Q: What surface does the binder cover, and on which protein?

A: A largely nonpolar patch of strands, loops and helices, edged with charges, on a dinitrogenase iron-molybdenum cofactor biosynthesis domain-containing protein from Methanomicrobia. Every structure and outcome here is computed, not measured.

Q: The target is: MKICVTAAAGDLDARVHWEFGRSKYFVIVDPDTMAFEAVPNKNIIDETGRAFCIGHPEMLLDKEVDLVISGNIGPNIFYMLHAAGVDIATVTTGTVKEAIELYKSGGLSIIGATMPRRVKEEILMLDTRAKSLRQELEQIEKRLGELRK

The starting minibinder, our first template, is: SDEPVKELFREMFKTPEGQKKLRELLEELIKNAHENPLEIFRDINNVMDVFIEVKDKLSPEVREEFTKIFKEFYQ

Co-folded model of the target and the binder:
């Protein structure tokens, strides 16, 4: 079994990245042995002169990945992974290693390839919305804390 | 091998007319991505790979246009 974790760097101690398409690395792990391969994501320089990464999920199919663990996944990448029969799980924080351990413990909600496409799309949309609302709540709580001091 | 298709895209990037046609091709591929995702993703990835190769030879305006398309598609 092979698990791809989207990450900020190319090792097991790297943080899981917030967005599939903006990840600097795909860290492909055998969860039984913890052997891994780091594949750098491709980069484009944007109009502000900053590098950004572009997700290249087709390469993951060449690597025979069974599960992707990532932050936010856009609809186009989701459709491709679904059509390829790749399972999807999302995490909000932690390292690559911690995400693999969470998978091993049964703590990940996994969107299976046999799940109906519309259900997968709804789960992804709701998860993305929930992450946005948590960020918004954190900002509100921070501001309230400042005013209540 | 995808090299013959990539050579076609390299030629298209060399002229403003080819760049316009290539942008239109990308928009059509993205519009239809749900219908045949594996094949369409492969085509879009090939355009993106060539774009990365040649982007420094493109005008800043054209580079920004394609960058925006790919940033949106690969979210």
């Amino acid at each position: 079994m092979k698990i791809c974790v989207t990450a900020a760097a190319g090792d097991l101690d790297a943080r899981v990245h917030w967005e599939f398409g903006r990840s600097k690395y795909f860290v492909i792990v055998d969860p039984d042995t913890m052997a891994f391969e780091a594949v750098p994501n491709k980069n484009i320089i944007d109009e502000t002169g900053r590098a950004f990464c572009i997700g290249h999920p087709e390469m993951l199919l060449d690597k025979e990945v069974d599960l992707v663990i990532s932050g936010n996944i856009g609809p186009n990448i989701f459709y491709m992974l679904h059509a390829a029969g790749v399972d999807i799980a999302t995490v909000t924080t932690g390292t690559v290693k911690e995400a693999i351990e969470l998978y091993k413990s049964g703590g990940l909600s996994i969107i299976g390839a046999t799940m109906p496409r519309r259900v997968k799309e709804e789960i992804l949309m709701l998860d993305t919305r929930a992450k946005s609302l948590r960020q918004e709540l954190e900002q509100i709580e921070k501001r309230l804390g400042e005013l209540r001091k | 091998s995808d090299e013959p298709v990539k050579e076609l895209f390299r030629e298209m990037f060399k002229t403003p007319e080819g760049q316009k046609k290539l942008r239109e091709l990308l928009e059509e591929l993205i519009k239809n991505a749900h219908e045949n995702p594996l094949e369409i993703f492969r085509d879009i990835n090939n355009v993106m790979d060539v774009f990365i190769e040649v982007k420094d030879k493109l005008s800043p305006e054209v580079r920004e246009e394609f960058t925006k398309i790919f940033k949106e598609f690969y979210q």

Each step mutates the template, the best design so far. Is the L38V, R63A variant predicted to hold on as well?

A: Yes, about as well, so the template stays. In helix 3, Val38 keeps the target's Ala84 but trades its Met80 and Ala83 for Leu61. Position 63 has no steady contact either way.

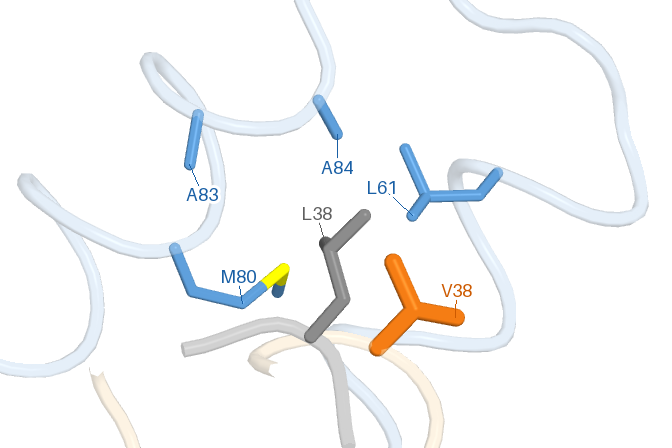
L38V beside target Leu61, Met80, Ala83 and Ala84, with the old side chain gray, the new orange and the target blue. In every panel, a dashed line is a polar contact in that particular model; only those that persist from model to model count as bonds in the text.

Q: Is binding lost with A33I and F73Q?

A: Yes, predicted binding declines, and both are dropped. Ile33, in helix 2, reaches the target's Asn76. In helix 4, Gln73 hydrogen-bonds to that asparagine but gives up phenylalanine's packing, possibly a poor trade.

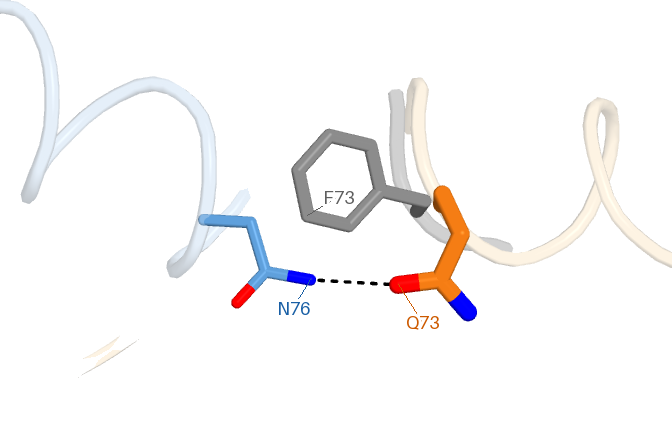
F73Q beside target Asn76.

Q: What is expected of K55Q?

A: Likely improved binding, making this the template. Lys55, in helix 3, only grazes the target's Ile45, and glutamine has no steady contact. The binder's Tyr74 gains target Ile77, but the contacts don't clearly explain the improvement.

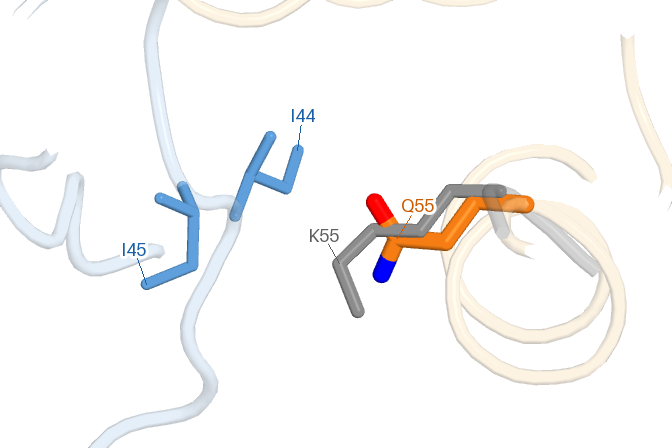
K55Q beside target Ile44 and Ile45.

Q: Does the H34G, E72D variant hold on as well?

A: No, less well in the prediction, so neither stays. Glycine in helix 2 loses histidine's contact with the target's Tyr79, while position 72 skims target Asn76 before and after. Either mutation could be responsible.

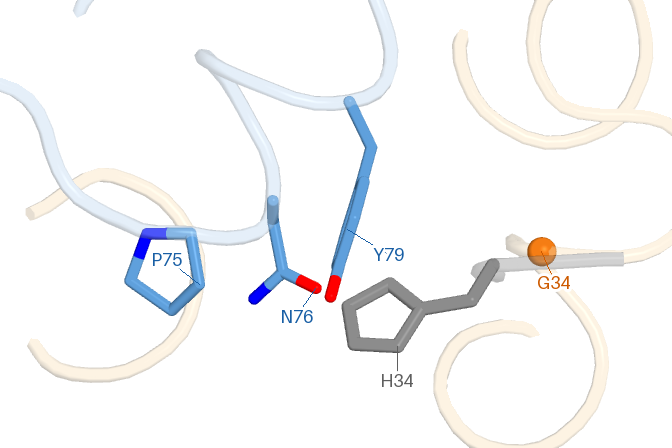
H34G beside target Pro75, Asn76 and Tyr79.

Q: Do A33I and N45G cost binding?

A: No, predicted binding rises, and both join the template. Ile33 now lies against the target's Tyr79, which alanine does not. Position 45, in helix 3, only brushes target His56 either way. Added nonpolar contact or reduced crowding may help.

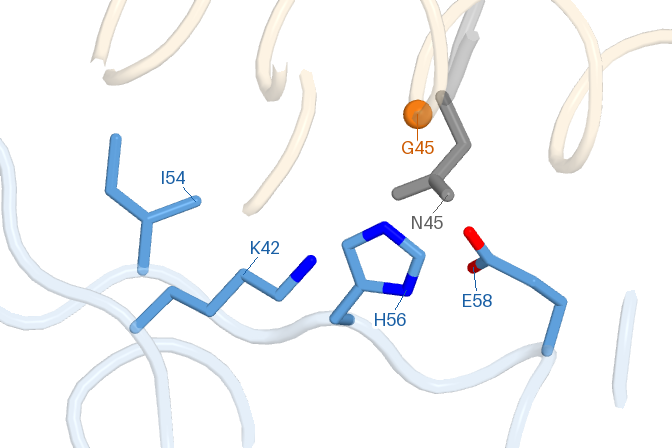
N45G beside target Lys42, Ile54, His56 and Glu58.

Q: What is the outlook for F41S with Q75T?

A: Likely much impaired binding, so the template stands. Phe41, in helix 3, nestles among the target's Pro57, Asn76, Ile77 and Met80, whereas small, polar serine retains only Met80. At the binder's tail, Thr75 touches target Gly21 and loses a backbone hydrogen bond to target Gly74. Removing the ring is plausibly the larger cost.

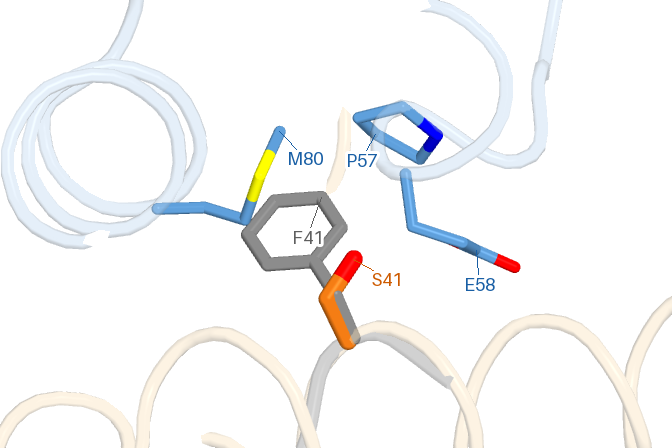
F41S beside target Pro57, Glu58 and Met80, with the old binder laid onto the new pose.

Q: Does the binder keep its grip with M48I and I52E?

A: No, the modelled grip weakens, and both are discarded. In helix 3, residue 48 leaves the target's Ile54 and His56 for its Lys42. Glu52 gains a salt bridge to that lysine and a hydrogen bond to target Asn43's backbone, but loses target Ile44. Polar bonds may not repay the lost nonpolar contact.

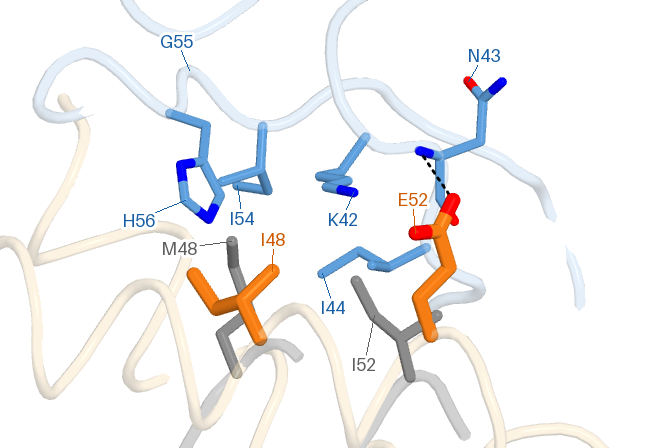
I52E and M48I beside target Lys42, Asn43, Ile44, Ile54, Gly55 and His56.

Q: Is binding lost with M48L and F73L?

A: Yes, it is predicted to fall, leaving the template unchanged. Leu48 keeps the target's Ile54 but not His56. Leu73 still touches target Asn76, without the backbone hydrogen bond. Either loss could matter.

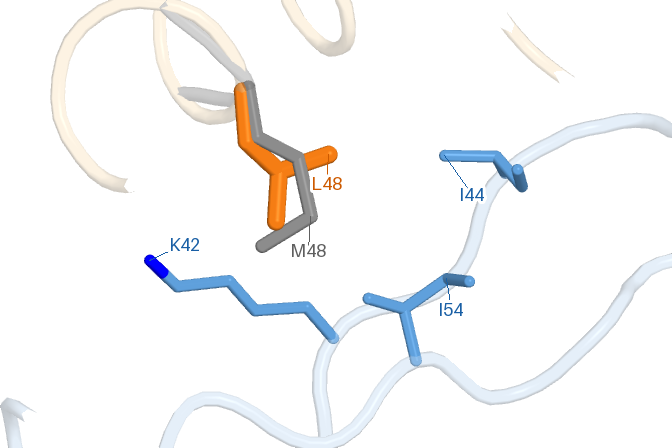
M48L beside target Lys42, Ile44 and Ile54, with the old binder laid onto the new pose.

Q: How should L38V with T67V compare?

A: Likely better, and both are carried forward. Val38 contacts the target's Leu61 and Met80, releasing its Ala83 and Ala84. Val67, in helix 4, keeps threonine's partners, target Ile44 and Asp46, and a methyl replacing the hydroxyl may suit that isoleucine. The binder's His34 also gains a backbone hydrogen bond to target Tyr79. Neither mutation can take sole credit.

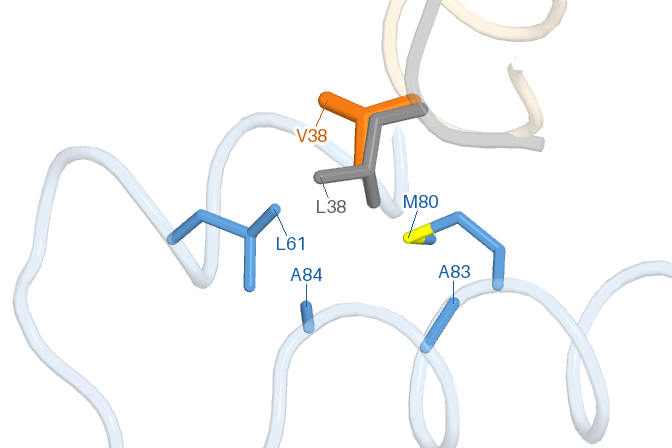
L38V beside target Leu61, Met80, Ala83 and Ala84.

Q: Does the H34Y, F73Y variant hold on as well?

A: No, it is predicted to hold far less well and is set aside. Tyr34 stays against the target's Tyr79 and hydrogen-bonds to its Asn76. Tyr73 keeps the backbone bond to that asparagine but loses the packing. The contacts hardly explain so large a drop.

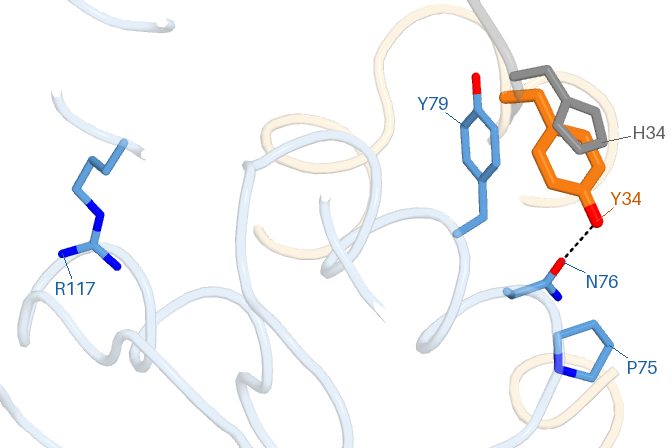
H34Y beside target Pro75, Asn76, Tyr79 and Arg117.

Q: Does H34G alone cost binding?

A: No, predicted binding is preserved, and the template stays. Glycine loses the packing against the target's Tyr79 but keeps the backbone hydrogen bond, so the histidine ring seems dispensable in this template.

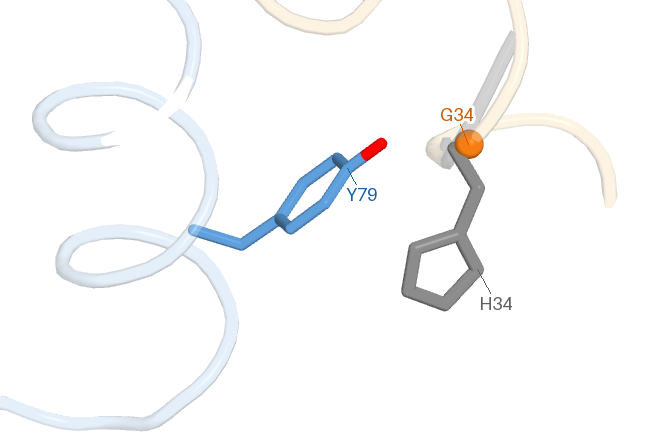
H34G beside target Tyr79, with the old binder laid onto the new pose.

Q: What is expected of F51Y with E72K?

A: Likely impaired binding, so neither is kept. Tyr51, in helix 3, retains the target's Ile44 and adds a hydrogen bond to its Ile45 backbone. Residue 72 still just grazes target Asn76. The binder's Asp49 loses target His56 and its Phe41 loses target Glu58, perhaps outweighing the new bond.

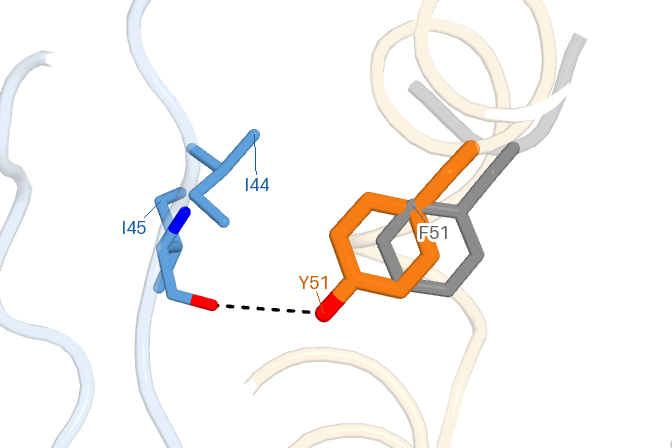
F51Y beside target Ile44 and Ile45.

Q: Does the grip survive F41Y and R63Q?

A: No, the computed grip is far weaker, and both are dropped. Tyr41 keeps most of phenylalanine's neighbours, losing the target's Glu58 and hydrogen-bonding to its Ile77 backbone. Gln63, in helix 4, loses arginine's bond to the backbone of target Ile45. A hydroxyl may fit poorly in the largely nonpolar pocket, though its effect isn't isolated.

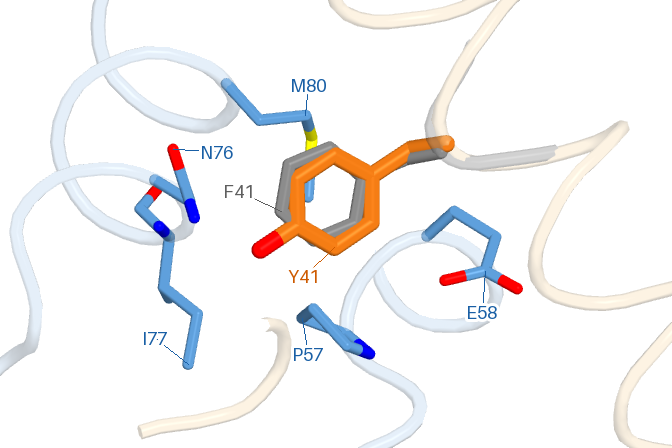
F41Y beside target Pro57, Glu58, Asn76, Ile77 and Met80.

Q: Is binding lost with F51L and F70Y?

A: No, it is predicted to hold steady, and the template remains. Leu51 still covers the target's Ile44. Tyr70, in helix 4, leans on target Ile54, which phenylalanine only brushes, while the binder's Ile52 loses target Ile44. These shifts may cancel.

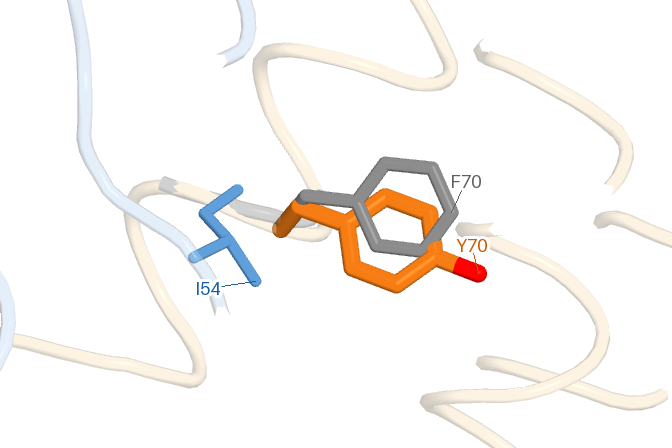
F70Y beside target Ile54.

Q: What is the outlook for E64K?

A: Likely comparable binding, so it isn't adopted. In helix 4, lysine touches the target's Glu47, which glutamate only skims. The charges are now opposite, but no salt bridge appears.

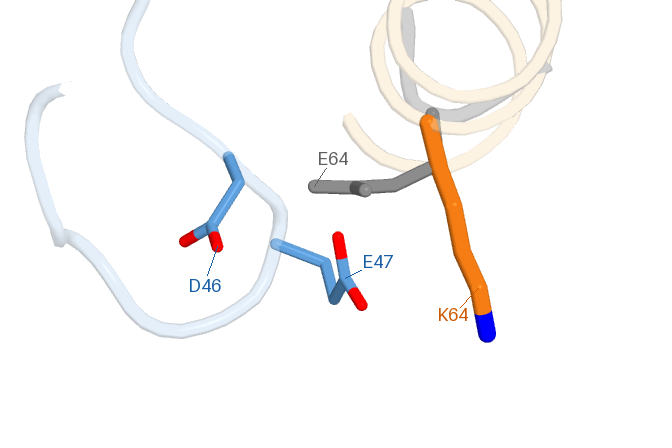
E64K beside target Asp46 and Glu47.

Q: Does the M48A, E64K variant hold on as well?

A: Yes, even better in the prediction, and it becomes the template. Ala48 keeps the target's Ile54 and releases its Ile44, while Lys64 has no steady contact. The binder's Ile52 gains target Ile54, and its Phe70 gains target Phe52. Since E64K alone changes little, M48A probably drives the gain, perhaps by letting neighbours settle closer.

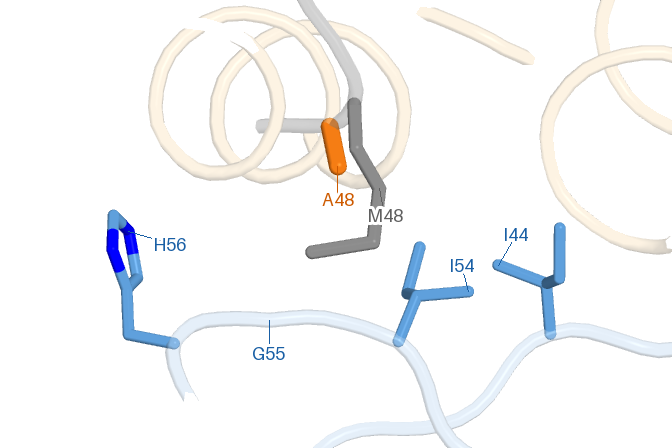
M48A beside target Ile44, Ile54, Gly55 and His56.

Q: Which design is best overall?

A: That last one, carrying A33I, L38V, N45G, M48A, K55Q, E64K and T67V. It has a confidently modelled interface and is predicted to bind far better than the start.

Its sequence is: SDEPVKELFREMFKTPEGQKKLRELLEELIKNIHENPVEIFRDIGNVADVFIEVQDKLSPEVRKEFVKIFKEFYQ

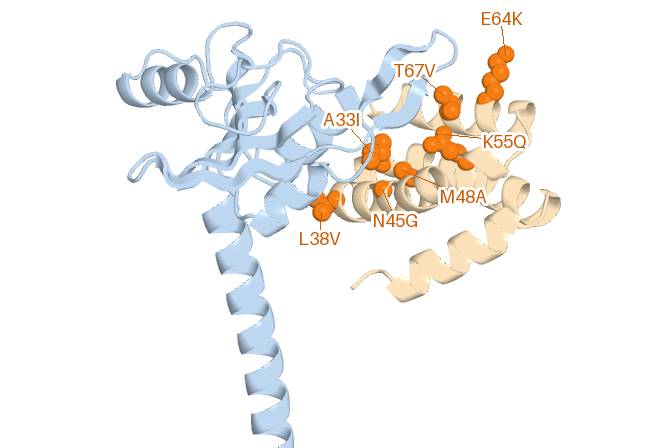
The final complex, with the target pale blue, the binder pale orange and side chains that differ from the start as orange spheres.

Q: What does this target want from a binder?

A: The predictions favor nonpolar cover of two areas. In one, the binder's Phe41 sits among target Pro57, Ile77 and Met80, flanked by Pro37 and Val38, with Phe73 against target Asn76. In the other, binder positions 51, 52, 67 and 70 cover target Ile44, and Tyr74 lies against target Ile54.

Small residues are favored at binder positions 45 and 48, near the target's Ile54 and His56. Around the rim, the binder's Asp49 pairs with target Lys42, its Lys71 pairs with target Asp46 and Glu47, and its Arg63 bonds to target Ile45's backbone.

The predictions argue against replacing Phe41 or Phe73, or putting a charge at binder position 52, although each such mutation is tested only alongside another. An extra hydrogen bond is no guarantee of better predicted binding.